Reshaping an antibody against an ArsR family regulator

The surface covered by this antibody Fv ran from an N-terminal loop, across charged loops and strands, to a hydrophobic helix face. It belonged to an ArsR family transcriptional regulator from a Candidatus Woesearchaeota archaeon.

Target sequence: MKSLRFPPGKYCEIYGFTVRNRVVEYFLENLGTEIAVGDMAKEIGISRPKAYQIIDELMRRNYVLKDRIIGKTQLYQLNKDNLIVKIFMRNFNECLNIIVEEHSKKKTSNSSARIAVSAKGI

Starting antibody: VH: QVQLVQSGPEVKKPGTSMKISCKASGFIFSYASIQWVRQARGQRLEWIGWIRTRSDSTNYAQKFQERVTITRDMSTSTAYMELSSLRSEDTAVYYCAALNLPKGRREYWGQGTLVTVSS VL: DIQMTQSPSSLSASVGDRVTITCRASQSITYGLNWYQQKPGRAPKLLIYAADILQSGVPSRFSGSGSGTDFTLTISSLQPEDFATYYCQQLSLYGSTFGQGTKLEIK

All structures and binding changes came from computation, and none was measured. Antibody residues carry VH or VL, unprefixed residues are the target's, and numbering is sequential along each chain. Each variant was built on and compared with the current lead, initially the starting antibody.

Variant 1. Here VH R52->N and VH R54->V, both in CDR-H2, lowered predicted binding sharply. VH R52 had formed a salt bridge with E43 and a hydrogen bond to N30, while VH R54 had paired with E29. Shorter, neutral side chains probably could not replace this network, although no reliable pose emerged to show it.

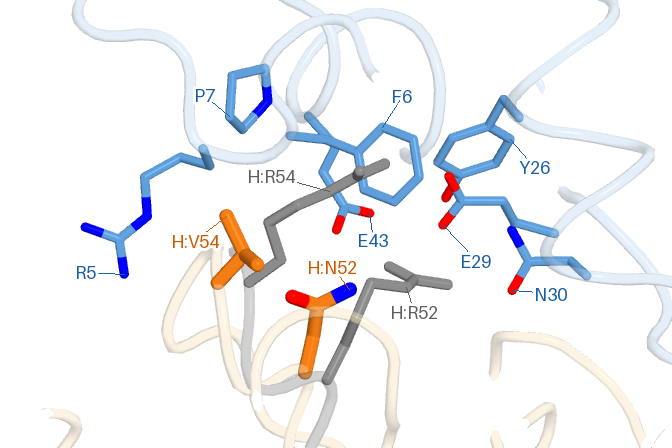
VH R52->N and VH R54->V are overlaid on the starting pose near F6, E29, N30 and E43, with old side chains gray, new ones orange and target residues blue. Dashes in these pictures mark polar contacts in a single prediction; some don't hold up in repeat predictions, and the text doesn't count them.

Variant 2. The pair VH R105->Y and VL Y94->V was predicted to preserve affinity. In CDR-H3, the tyrosine lost arginine's hydrogen bond to the L31 backbone. In CDR-L3, valine only grazed a patch where tyrosine had rested against A36, I70, T73 and L75. The contacts did not explain why these losses were tolerated.

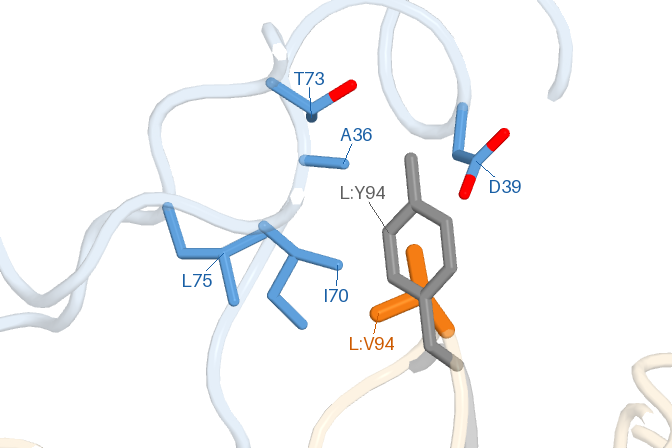
VL Y94->V is shown beside A36, I70, T73 and L75.

Variant 3. What VL S28->L and VL T30->N did to modelled binding was strengthen it. In CDR-L1, leucine lay against D67 and made a backbone hydrogen bond with R68, both of which serine had scarcely reached. Asparagine kept threonine's hydrogen bonding to D67 and added a bond to the K66 backbone. Together they seemed to fasten the loop to this strand, and the variant became the current lead.

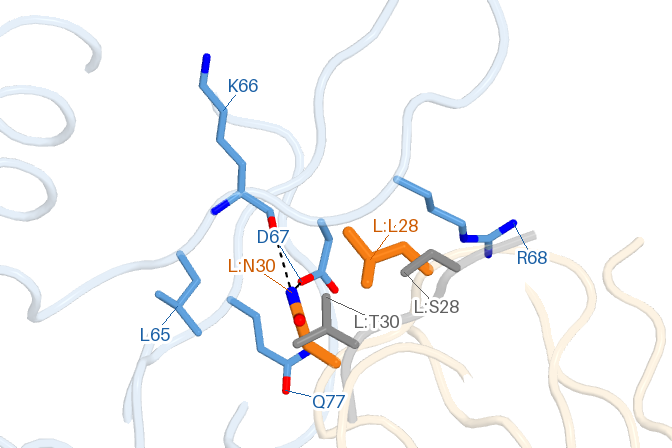
VL S28->L and VL T30->N are shown with K66, D67 and R68.

Variant 4. For VH Y31->D with VH S55->E, the predicted effect on binding was strongly unfavorable. VH Y31, in CDR-H1, had leaned on I99, and VH S55 had hydrogen-bonded to E43. No dependable pose was obtained, but one acid beside a hydrophobic residue and another beside a glutamate were both plausible liabilities.

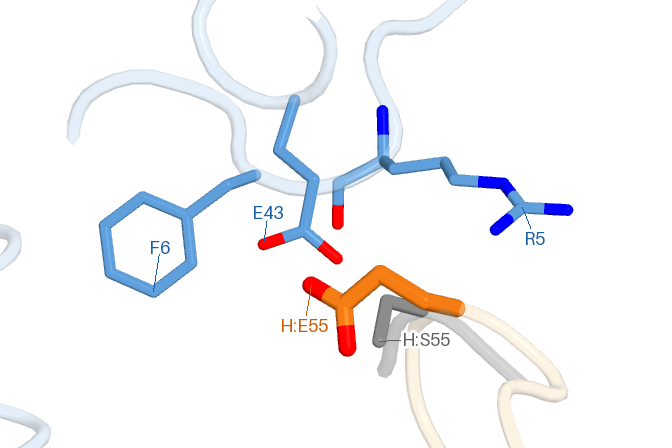
VH S55->E is overlaid on the lead's pose near R5, F6 and E43.

Variant 5. VL G32->A with VL I53->M appeared beneficial to predicted binding. Alanine gave CDR-L1 a contact with E34 that glycine had lacked. In CDR-L2, methionine kept isoleucine's contact with K80 and also reached M89, as might be expected of a longer, flexible, nonpolar chain. Either could have driven the gain, and both entered the current lead.

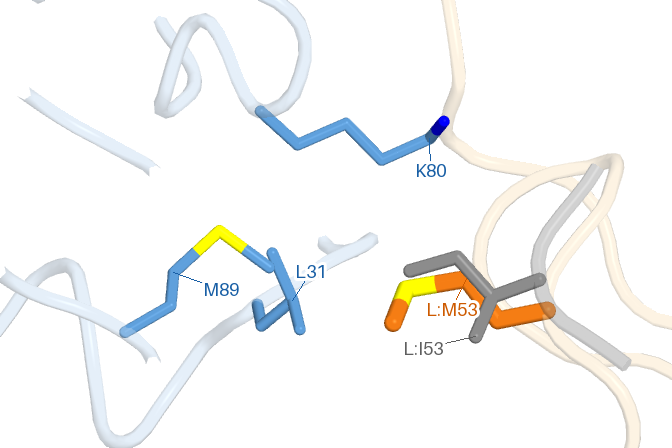
VL I53->M is shown with L31, K80 and M89.

Variant 6. Here VL L91->H and VL L93->Q kept computed binding steady. Both CDR-L3 positions retained their backbone hydrogen bonds with E34. Glutamine gave up leucine's contact with T33 but bonded to Y26 and the A36 backbone, apparently an even trade. The lead was unchanged.

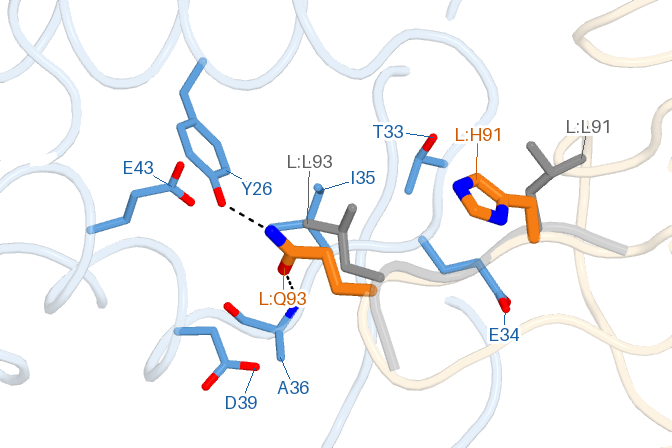
VL L91->H and VL L93->Q are shown with Y26, T33, E34 and A36.

Variant 7. The combination of VH Y31->F and VL L28->H was predicted to lower affinity. Phenylalanine still touched I99, but histidine lost leucine's packing on D67 and its backbone bond with R68. That made the VL mutation the likelier culprit, although neighboring VH contacts with I99 and F6 also disappeared.

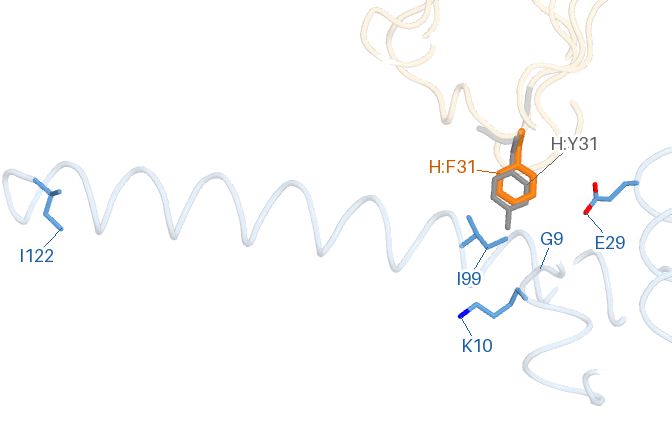
VH Y31->F is shown near K10 and I99.

Variant 8. What VL L28->K and VL L33->I did to predicted binding was leave it about as it was. Lysine stopped packing on D67 but kept the backbone bond with R68, suggesting that this bond mattered more. VL position 33 only brushed the target's G32 with either side chain. Neither mutation was kept.

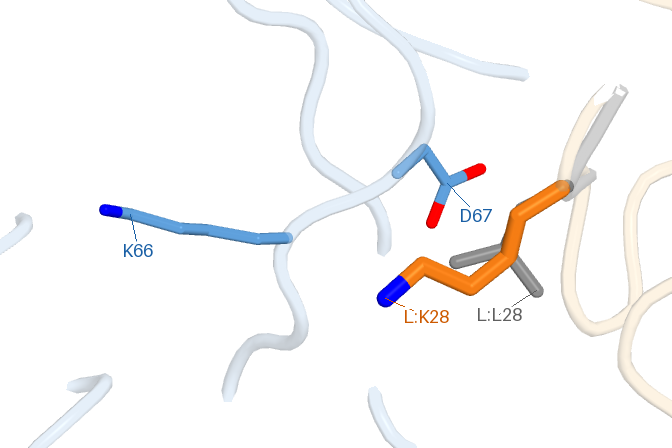
VL L28->K is shown beside K66 and D67.

Variant 9. For VL A32->R with VL L91->M, the prediction was essentially no effect. Arginine went beyond alanine's simple contact to form salt bridges with E34 and D67, but it also approached the positive R68. Methionine lost leucine's backbone bond with E34. Gains and losses may have cancelled, and the lead stood.

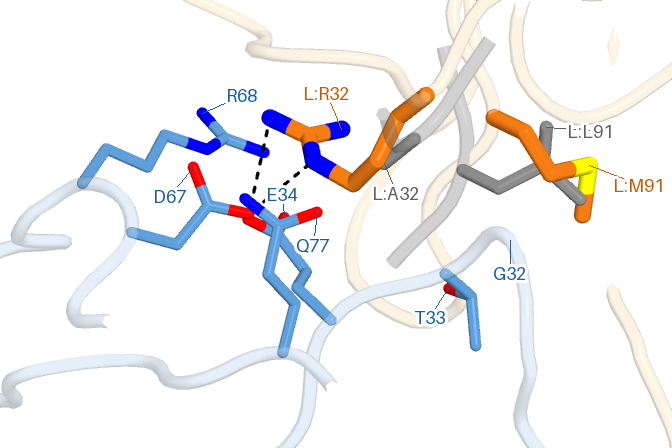
VL A32->R and VL L91->M are shown among T33, E34, D67 and R68.

Variant 10. VH R52->T with VL L28->Y appeared detrimental to modelled binding. Threonine held none of arginine's contacts with F6, N30 and E43. Tyrosine still lay against D67 but, like histidine earlier, lost the backbone bond with R68, while VL N30 let go of K66. Either mutation could have accounted for the decline.

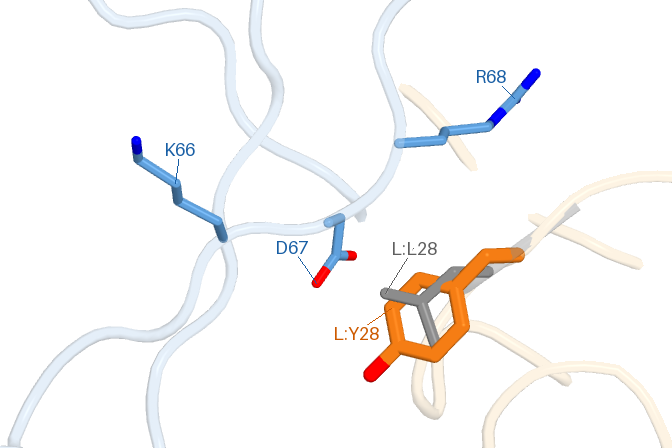
VL L28->Y is shown with K66, D67 and R68.

Variant 11. Here VH S30->I and VL N30->K lowered predicted binding steeply. VH position 30 had no stable target contact before or after, which pointed to the lysine. Despite a charge complementary to D67, it lost asparagine's hydrogen bonds to D67 and K66, and VL L28 came away from the strand too. Hydrogen-bond geometry seemed to matter more here than charge.

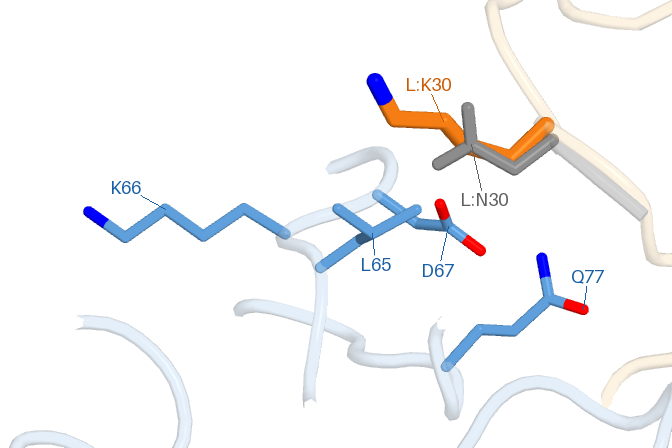
VL N30->K is shown near L65, K66, D67 and Q77.

Variant 12. The pair VH P102->G and VL L33->I was computed to preserve affinity. In CDR-H3, proline had rested on I99, whereas glycine only skimmed L96 and V100. VL I33 again made little contact. Proline had apparently contributed little on this helix, and the lead stayed as it was.

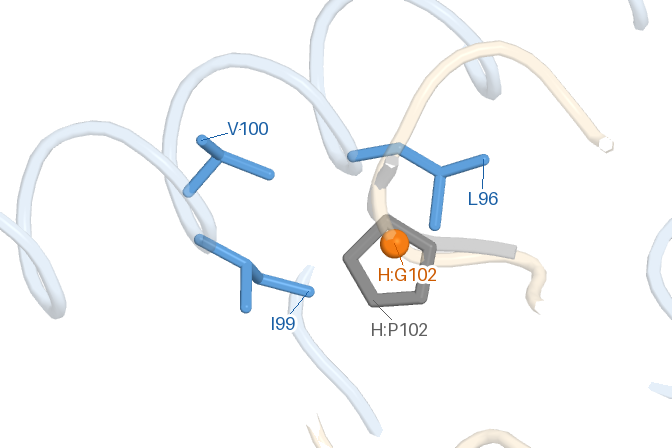
VH P102->G is shown facing L96, I99 and V100.

Variant 13. What VH R54->M and VH P102->L did to predicted binding was strengthen it. Methionine kept arginine's packing on F6 and P7 without the E29 salt bridge, so that charge was evidently dispensable. Leucine spread across L96, I99 and V100, where proline had covered only I99. Better hydrophobic burial was a plausible cause, though the two mutations' shares were not separated. Both joined the current lead.

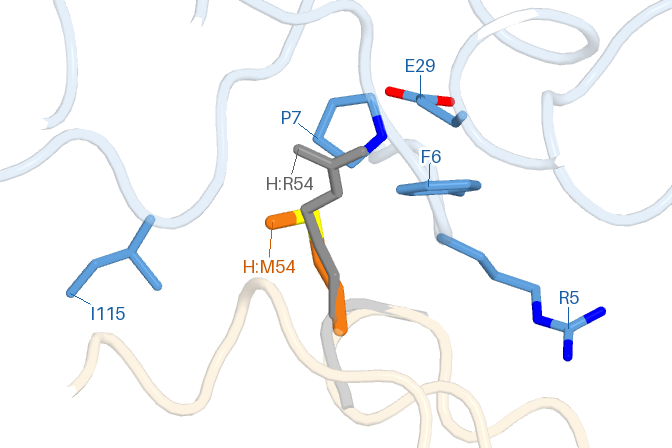
VH R54->M is shown with F6, P7 and E29.

Variant 14. For VH Y31->Q with VH R52->V, the computed effect was severely unfavorable. The mutations removed the aromatic ring on I99 and the arginine linking N30 and E43. No trustworthy pose resulted, so the explanation remained tentative, but both positions had figured in earlier losses.

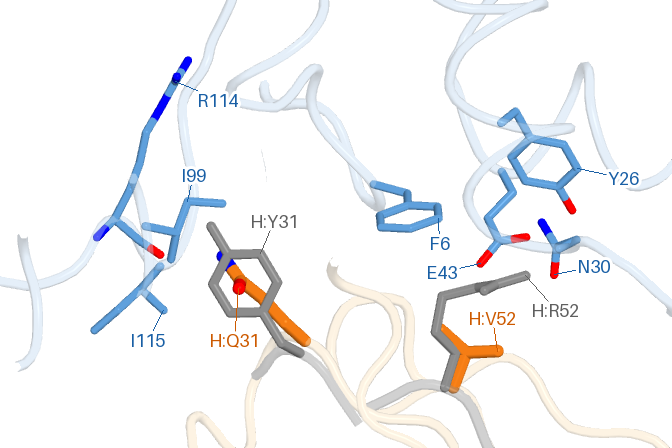
VH Y31->Q and VH R52->V are overlaid on the lead's pose near N30, E43 and I99.

Variant 15. VL Y31->N with VL L91->K appeared inconsequential for predicted binding. Asparagine lost tyrosine's contacts with L65 and D81 but kept the backbone bond to Q77 and added a side-chain bond to it, perhaps in compensation. Lysine preserved leucine's contacts with T33 and E34. Neither was carried forward.

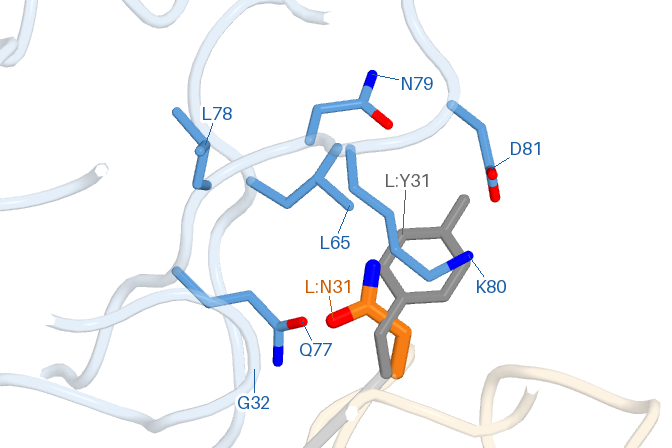
VL Y31->N is shown with L65, Q77, K80 and D81.

Variant 16. Here VL A50->E and VL Q90->W lowered modelled binding greatly. In CDR-L2, glutamate touched K80 as alanine had, but formed no salt bridge and also pressed against the target's L31 and G32. In CDR-L3, tryptophan lost glutamine's hydrogen bond to E34. Several VH contacts vanished as well, hinting that the added bulk had shifted the Fv.

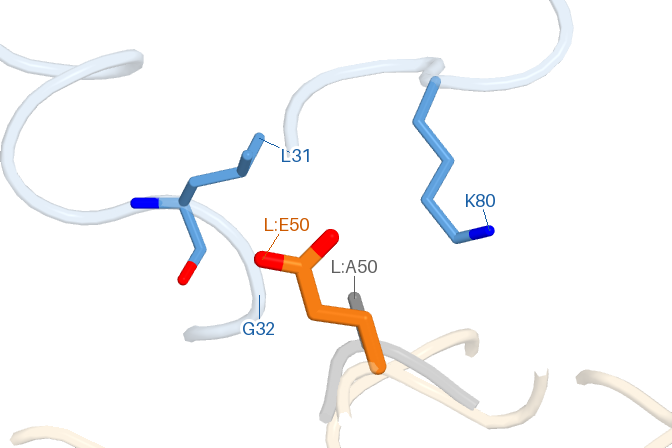
VL A50->E is shown beside the target's L31, G32 and K80.

The best design overall was variant 13, predicted to bind far better than the start and with a confidently modelled interface. It carried VH R54->M, VH P102->L, VL S28->L, VL T30->N, VL G32->A and VL I53->M.

Final antibody: VH: QVQLVQSGPEVKKPGTSMKISCKASGFIFSYASIQWVRQARGQRLEWIGWIRTMSDSTNYAQKFQERVTITRDMSTSTAYMELSSLRSEDTAVYYCAALNLLKGRREYWGQGTLVTVSS VL: DIQMTQSPSSLSASVGDRVTITCRASQLINYALNWYQQKPGRAPKLLIYAADMLQSGVPSRFSGSGSGTDFTLTISSLQPEDFATYYCQQLSLYGSTFGQGTKLEIK

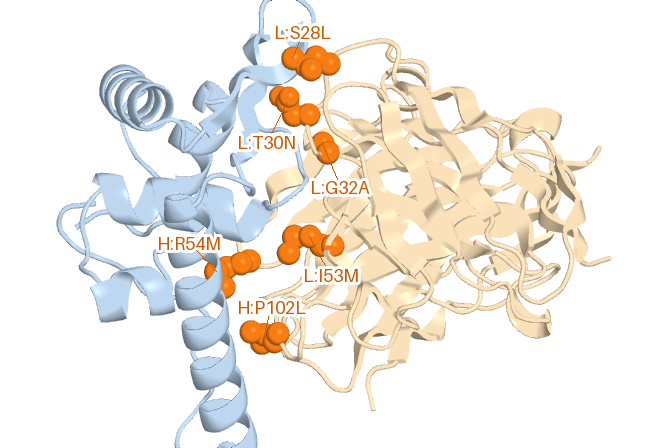
The final complex is shown with the target pale blue, the antibody pale orange and the mutated side chains as orange spheres.

Because mutations came in pairs, the preferences at single positions remained inferences. On VH, the predictions favored arginine at 52 for N30 and E43, serine at 55 beside E43, and tyrosine at 31 on I99. They also favored nonpolar reach, with methionine at 54 over F6 and P7 and leucine at 102 on the L96, I99 and V100 helix face.

On VL, they favored holding CDR-L1 against the K66 to R68 strand, with asparagine at 30 and a residue at 28, such as leucine, that kept the backbone bond. Alanine at 32, methionine at 53 and glutamine at 90 completed the fit, while VL 31, 91, 93 and 94 tolerated substitution. The changes to avoid were those that accompanied predicted losses: shortening VH R52, replacing VH Y31, an acid at VH 55 or VL 50, a ring at VL 28, lysine at VL 30, and bulk at VL 90.